This site on a DUF4189 domain-containing protein from Stenotrophomonas posed a problem of mixed chemistry. Its strands, loops and helices offered positively charged side chains, hydrogen-bonding groups and small nonpolar patches, and a two-helix minibinder of 92 residues had to fit against them. All structures and binding outcomes here came from a model, and none was measured.

Target sequence: MRTTIVVAMLLVAGSISTANAAQCYQGRATVRQNAPANMCTQVEKGYANTGKGPLTHEGCTAAKNQAATKLRARLQQTCRAYVQTNESCTVITAPTCT

Starting binder: NIIIIKIILKIYKIQKEVILQKYKDIFEDLESIYYKKLKKIRKKKKNSKRRERILYRIYERIKRRIERQKKIEIRILEIKFKIQILIVLLLA

Structure prediction before any mutation:
Amino acid sequence: MRTTIVVAMLLVAGSISTANAAQCYQGRATVRQNAPANMCTQVEKGYANTGKGPLTHEGCTAAKNQAATKLRARLQQTCRAYVQTNESCTVITAPTCT
Amino acid sequence: NIIIIKIILKIYKIQKEVILQKYKDIFEDLESIYYKKLKKIRKKKKNSKRRERILYRIYERIKRRIERQKKIEIRILEIKFKIQILIVLLLA
Repeated sequence: MRTTIVVAMLLVAGSISTANAAQCYQGRATVRQNAPANMCTQVEKGYANTGKGPLTHEGCTAAKNQAATKLRARLQQTCRAYVQTNESCTVITAPTCT
Repeated sequence: NIIIIKIILKIYKIQKEVILQKYKDIFEDLESIYYKKLKKIRKKKKNSKRRERILYRIYERIKRRIERQKKIEIRILEIKFKIQILIVLLLA
């Protein structure tokens, strides 16, 4: 009984973890803090977005591009030139890498 | 057993991170929809400030509902983890 309960919990937890967990690169995009106020009034609001990419050769670049695309969609047209991405990506666990 | 407890803890951390990332994606999608609708309202001059206030109230209501759902999912996971640890300690 006790061994069966422990095994059942591990199997359930393992199934959920392996079925719905992927390791992905995460990119982050922000608005440069030194953006001119006459060009971008949104800098002080702390807009930031993240993106995901697969753990592949170009996955970090894909993650950064996704983050920047999401952020640009929220910004004033004149702020879009002041979007920056972090140089490196972090690795996260997520349901999907898209 | 310490080995079993470590496995349970590792699985809990993975499950928690998956939930957190799931809701992060949901909040970003909600925010994207909000900004798209906000841009449409701002193109119209008449009644734009009233429509903006209404849109913001709807967005905040949905956001708070989703925040409650996230807290519930995390709470359920925490309870399951505590029960698993208790069972292991009782079997020792």

Every mutation was made in the binder, and each design was compared with the template, the best binder up to that point.

## Design 1

Carrying glutamine 21 to serine, the binder was predicted to bind more weakly than the template. Gln21 in the first helix had rested against target Ile92 and Ala94. The shorter serine reached only Ala94, suggesting that length mattered here. The mutation was dropped.

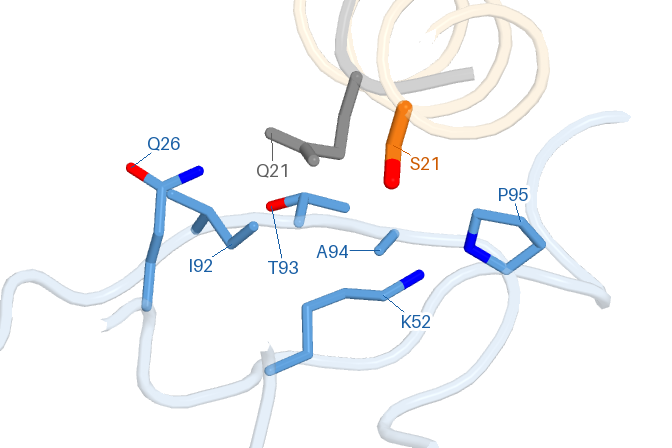
Glutamine 21 to serine near target Ile92 and Ala94, with the old side chain gray, the new one orange and target residues blue. Each close-up shows one of several predicted models, with close polar atoms joined by dashes; the text counts only contacts that most of the models share.

## Design 2

Glutamate 17 to alanine, lysine 24 to phenylalanine, lysine 39 to asparagine and lysine 44 to serine together made predicted binding far looser, with no reliable placement on the target. Alanine could not reproduce the hydrogen bonds from Glu17 to target Thr93, a plausible cause, although no mutation was isolated.

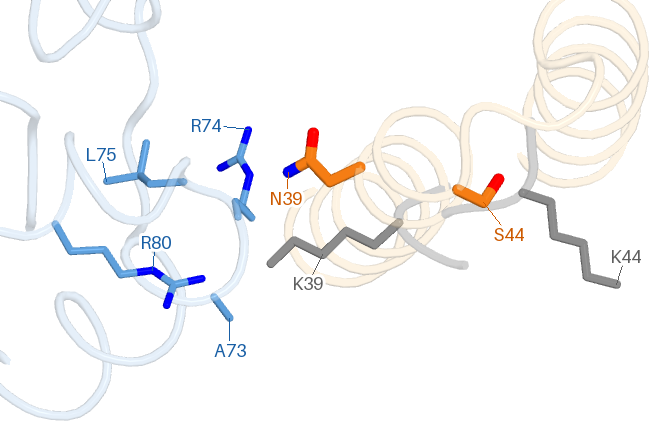
Lysine 39 to asparagine and lysine 44 to serine, with target Arg74 and Arg80.

## Design 3

Per the model, glutamate 17 to asparagine, aspartate 25 to tyrosine, glutamate 28 to glutamine and tyrosine 35 to phenylalanine lowered affinity greatly and left the pose uncertain. Binder Asp25 and Glu28 had formed salt bridges with target Lys52 and Lys70, respectively. Neutralizing both may have contributed, but the four effects could not be separated.

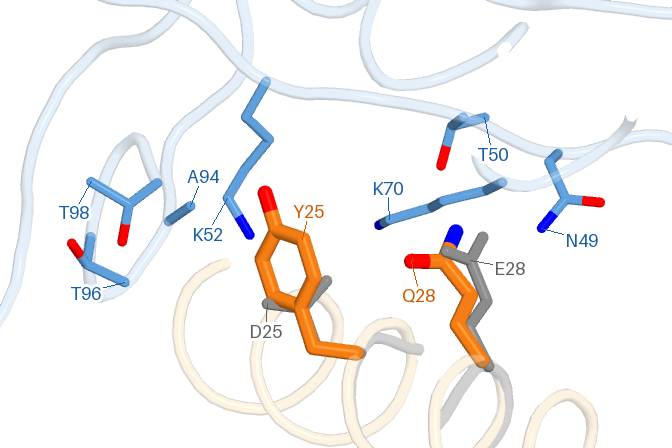
Glutamate 28 to glutamine and aspartate 25 to tyrosine, overlaid on the template's pose near target Thr50, Lys52 and Lys70.

## Design 4

The complex bearing glutamate 28 to glycine was predicted to be far looser, and had no dependable geometry. Glu28 had hydrogen-bonded to target Thr50 as well as pairing with Lys70. Glycine could do neither through a side chain, and may also have destabilized the helix.

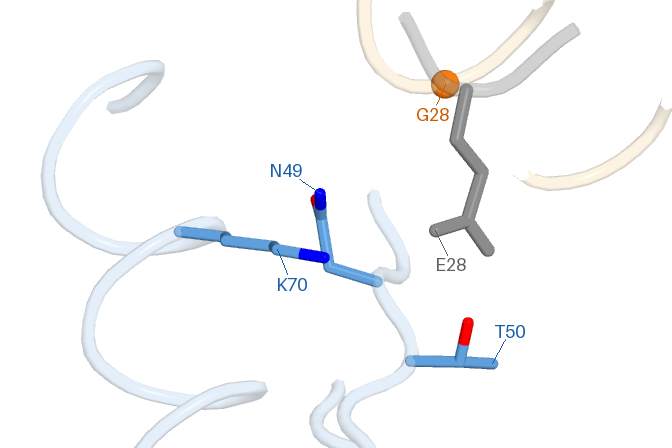
Glutamate 28 to glycine, with target Asn49, Thr50 and Lys70.

## Design 5

Next came lysine 39 to asparagine, which helped predicted binding. Lys39 in the first helix had sat close to the like charge of target Arg80. Neutral Asn39 instead hydrogen-bonded to the backbone of target Arg74, so relief of repulsion and the new bond probably both contributed. The pose also shifted. This design became the template.

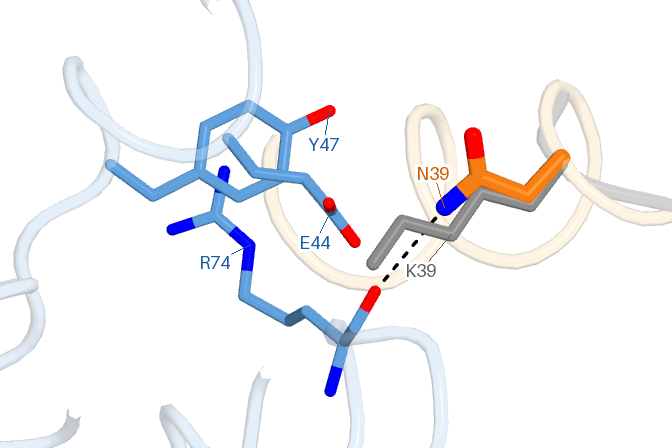
Lysine 39 to asparagine, with the two binders superposed near target Tyr47 and Arg74.

## Design 6

With glutamate 17 to tyrosine, aspartate 25 to glutamine, glutamate 28 to lysine and lysine 80 to histidine, the modelled interaction was far weaker and the binder found no settled position. Three interface acids disappeared, and binder Lys28 put a positive charge where the template faced target Lys70. Repulsion was one possible cause among several.

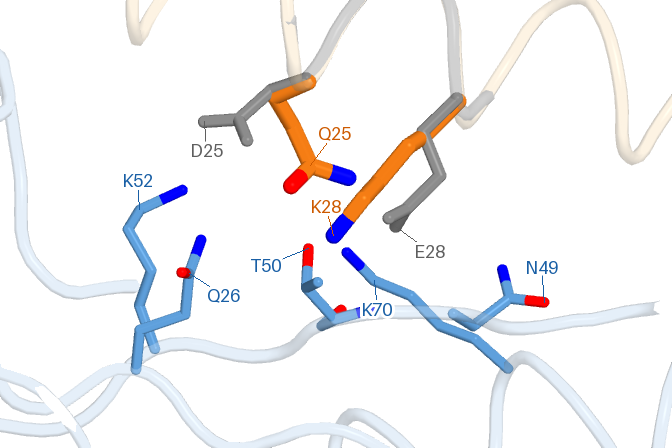
Glutamate 28 to lysine and aspartate 25 to glutamine, overlaid on the template's pose near target Lys52 and Lys70.

## Design 7

Aspartate 25 to serine gave a binder predicted to be looser than the template. The salt bridge to target Lys52 dwindled to a glancing contact. Binder Glu28 also lost its packing against target Asn49, and binder Ser32 its hydrogen bond to that residue, suggesting that the bridge had steadied this stretch of helix.

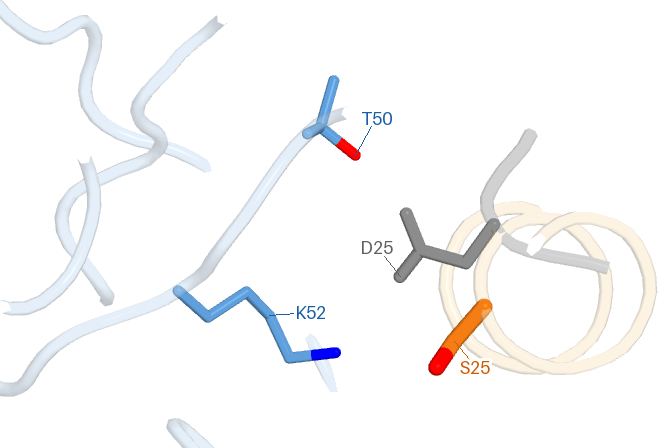
Aspartate 25 to serine, with target Thr50 and Lys52.

## Design 8

In the model, glutamate 17 to asparagine sharply reduced affinity, and no trustworthy pose remained. Glu17 had both hydrogen-bonded to and leaned on target Thr93, a strand residue. Asparagine can also form hydrogen bonds, so its shorter reach or missing charge was the likely problem.

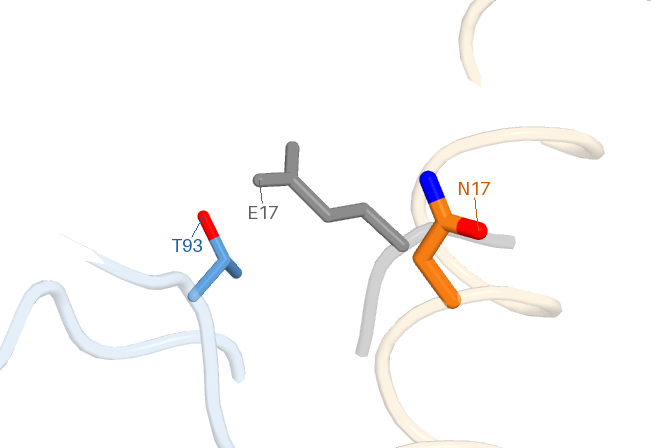
Glutamate 17 to asparagine, with target Thr93.

## Design 9

The complex with glutamate 17 to leucine, glutamate 28 to arginine, lysine 36 to arginine and glutamine 84 to asparagine was computed to be much looser, with an unresolved arrangement. Leucine offered no hydrogen-bonding side chain to target Thr93, and binder Arg28 reversed the charge facing target Lys70. Either could have been responsible.

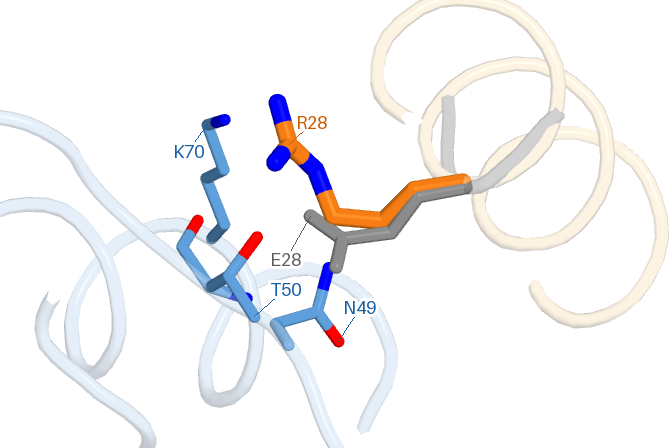
Glutamate 28 to arginine, overlaid on the template's pose near target Asn49, Thr50 and Lys70.

## Design 10

This design combined isoleucine 4 to glutamate, glutamate 17 to tryptophan, lysine 36 to arginine and leucine 91 to isoleucine. Predicted binding suffered badly, and the binder could not be placed reliably. Of the four original residues, only Glu17 had made substantial target contact, making its replacement the leading suspect, though an unproven one.

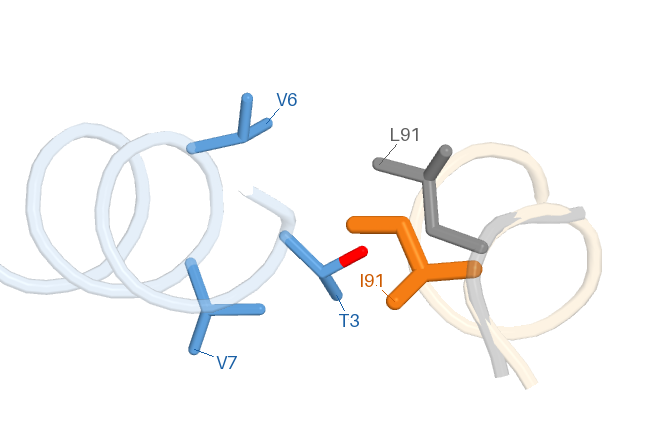
Leucine 91 to isoleucine, overlaid on the template's pose near target Thr3, Val6 and Val7.

## Design 11

Carrying aspartate 25 to phenylalanine, the binder had a far weaker predicted interaction and no well-defined pose. Like serine, phenylalanine gave up the salt bridge to target Lys52. It fared worse than serine, perhaps because it also pushed a bulky nonpolar ring into polar surroundings.

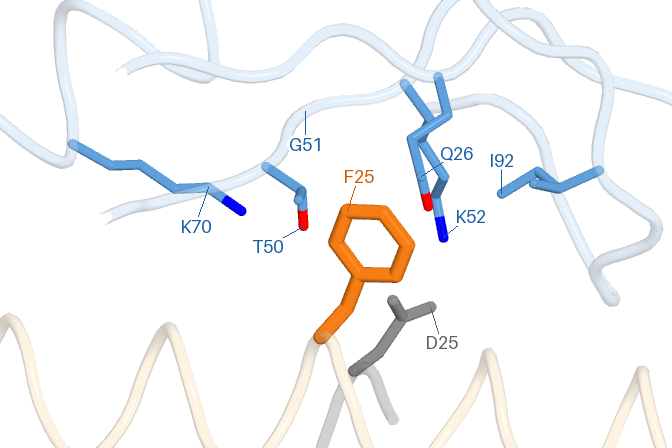
Aspartate 25 to phenylalanine, with target Gln26, Thr50, Lys52 and Lys70.

## Design 12

Glutamine 15 to asparagine, glutamine 21 to methionine, aspartate 29 to proline and leucine 91 to valine yielded much looser computed binding, without a credible pose. Proline may have disrupted the helix directly after binder Glu28, while methionine changed the residue resting on target Ile92 and Ala94. Neither was tested alone.

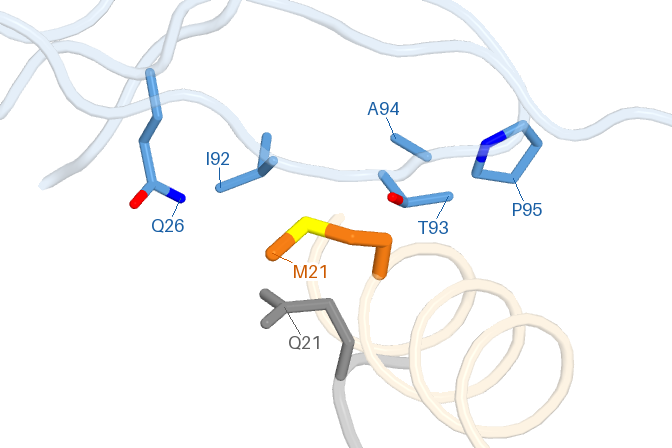
Glutamine 21 to methionine, with target Ile92, Thr93 and Ala94.

## Design 13

Per the model, serine 32 to asparagine raised affinity. Ser32 had hydrogen-bonded to target Asn49 and merely packed against Arg74, whereas Asn32 hydrogen-bonded to both, its longer amide apparently spanning the gap. Binder Glu28 also gained a hydrogen bond to target Asn49, and binder Lys36 settled against target Ala73. This design became the template.

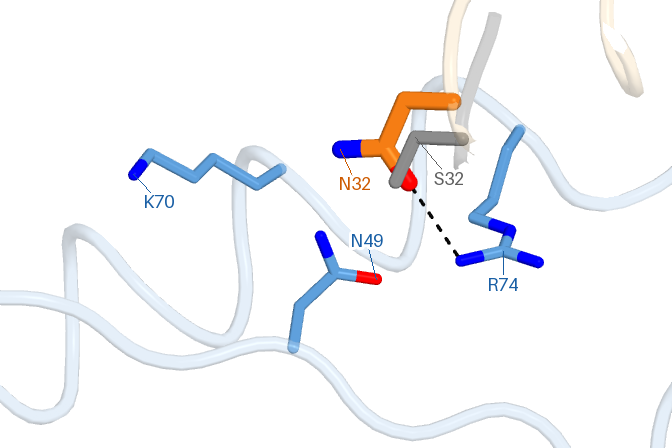
Serine 32 to asparagine, with target Asn49, Lys70 and Arg74.

## Design 14

The complex bearing lysine 80 to glutamine was predicted to be about as tight as the template's. Lys80 in the second helix had hydrogen-bonded to target Ser17, and glutamine kept no lasting contact, so that bond apparently added little. The mutation was not kept.

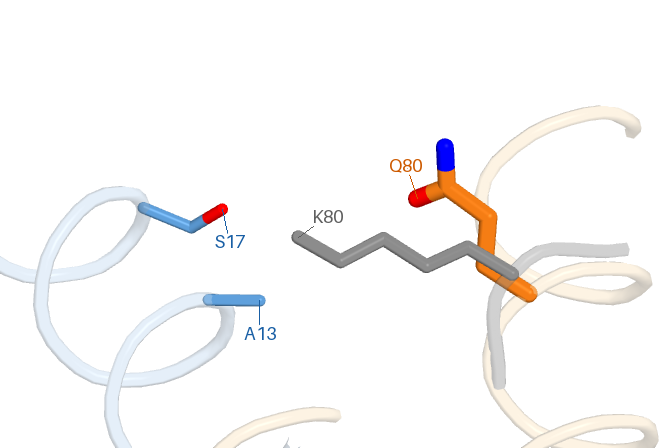
Lysine 80 to glutamine, with target Ala13 and Ser17.

## Design 15

Isoleucine 8 to aspartate, isoleucine 14 to serine, glutamate 17 to leucine and valine 18 to glutamate came next. They severely hurt predicted binding and left the pose in doubt. Besides removing the hydrogen bond to target Thr93, the set put a charge where Val18 had nestled against nonpolar target Ala21, Ala94 and Pro95. Both were plausible causes.

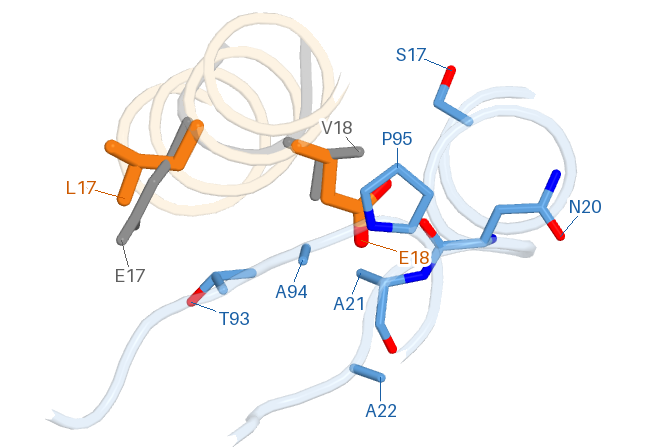
Valine 18 to glutamate and glutamate 17 to leucine, overlaid on the template's pose near target Ala21, Thr93, Ala94 and Pro95.

## Design 16

With arginine 61 to lysine, the modelled interaction roughly matched the template's. Neither side chain made sustained target contact from the second helix, and the charge was conserved. The template stayed.

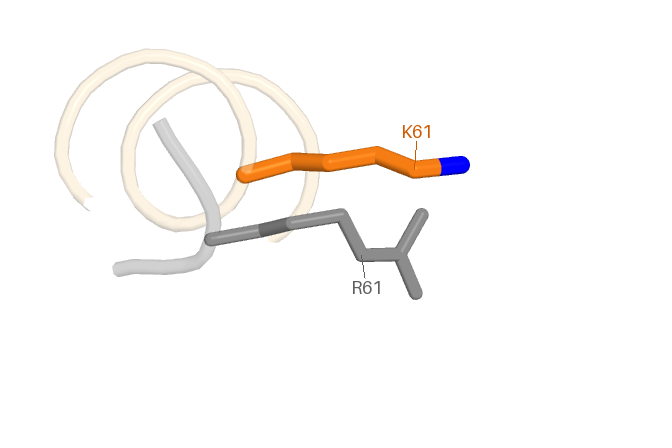
Arginine 61 to lysine, with no target residue close enough to draw.

## Design 17

Leucine 90 to isoleucine left predicted binding on par with the template. It exchanged similar nonpolar residues near the end of the second helix, neither consistently touching the target. The template was retained.

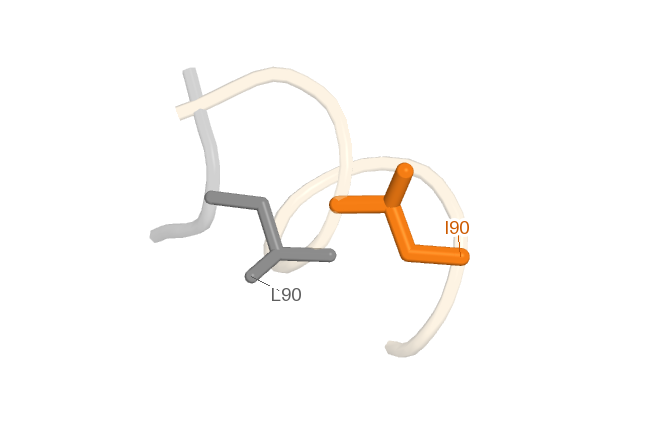
Leucine 90 to isoleucine, with no target residue close enough to draw.

## Design 18

According to the model, isoleucine 11 to glutamate, lysine 24 to histidine, lysine 36 to isoleucine and leucine 90 to isoleucine together boosted affinity. His24 lay against target Thr50, where Lys24 had made no persistent contact. Ile36 covered target Ala73 and Arg74 as lysine had, but without a positive charge. Glu11 lost a faint contact with target Thr18, and Ile90 stayed clear. Added packing and less positive charge may explain the gain, though no single mutation could be credited. All four were kept.

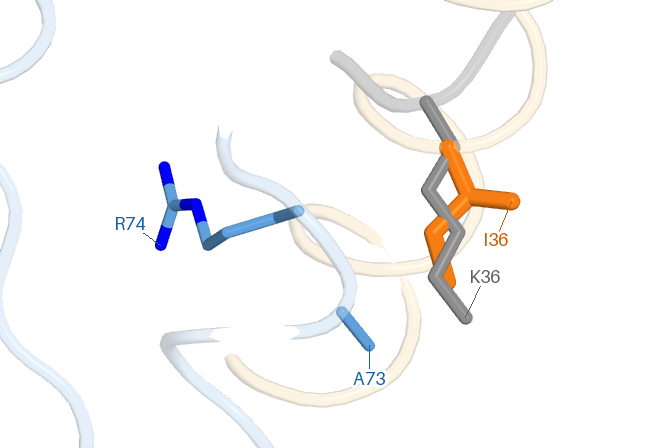
Lysine 36 to isoleucine, with target Ala73 and Arg74.

## What the target wanted

Design 18, which also carried Asn39 and Asn32, was the best overall. It had a confidently modelled interface and was predicted to bind far better than the starting binder.

Final binder: NIIIIKIILKEYKIQKEVILQKYHDIFEDLENIYYIKLNKIRKKKKNSKRRERILYRIYERIKRRIERQKKIEIRILEIKFKIQILIVLILA

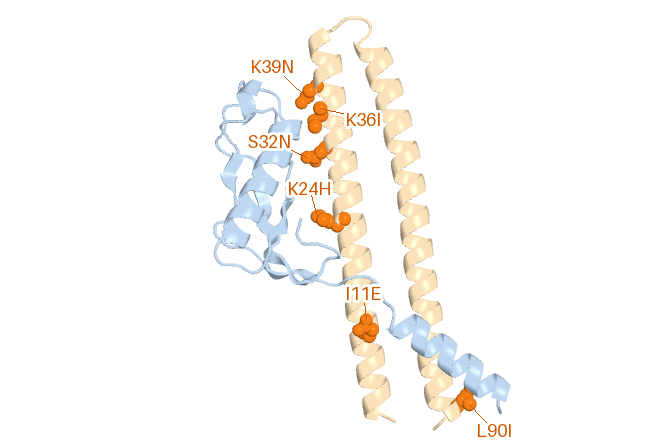
The final complex, with the target pale blue, the binder pale orange and side chains that differ from the start as orange spheres.

The predictions favored an interface carried by the binder's first helix, with three acids preserved: Glu17 at target Thr93, Asp25 at Lys52, and Glu28 at Asn49, Thr50 and Lys70. Binder Asp29 and Glu31 added salt bridges to target Lys70 and Arg74. Neutral amides suited binder positions 32 and 39, where they hydrogen-bonded around target Arg74.

For packing, the predictions favored the reach of Gln21 over serine against target Ile92 and Ala94. The best model also placed binder Val18 against target Ala21, Ala94 and Pro95, His24 against Thr50, Tyr35 against Tyr47 and Arg74, and Ile36 against Ala73 and Arg74, though these were never tested singly.

The predictions argued against replacing the three key acids and against a positive charge at binder position 39. On weaker evidence from combined mutations, they also disfavored a positive charge at 28, an acid at 18 and proline within the first helix. Single mutations in the second helix made little difference.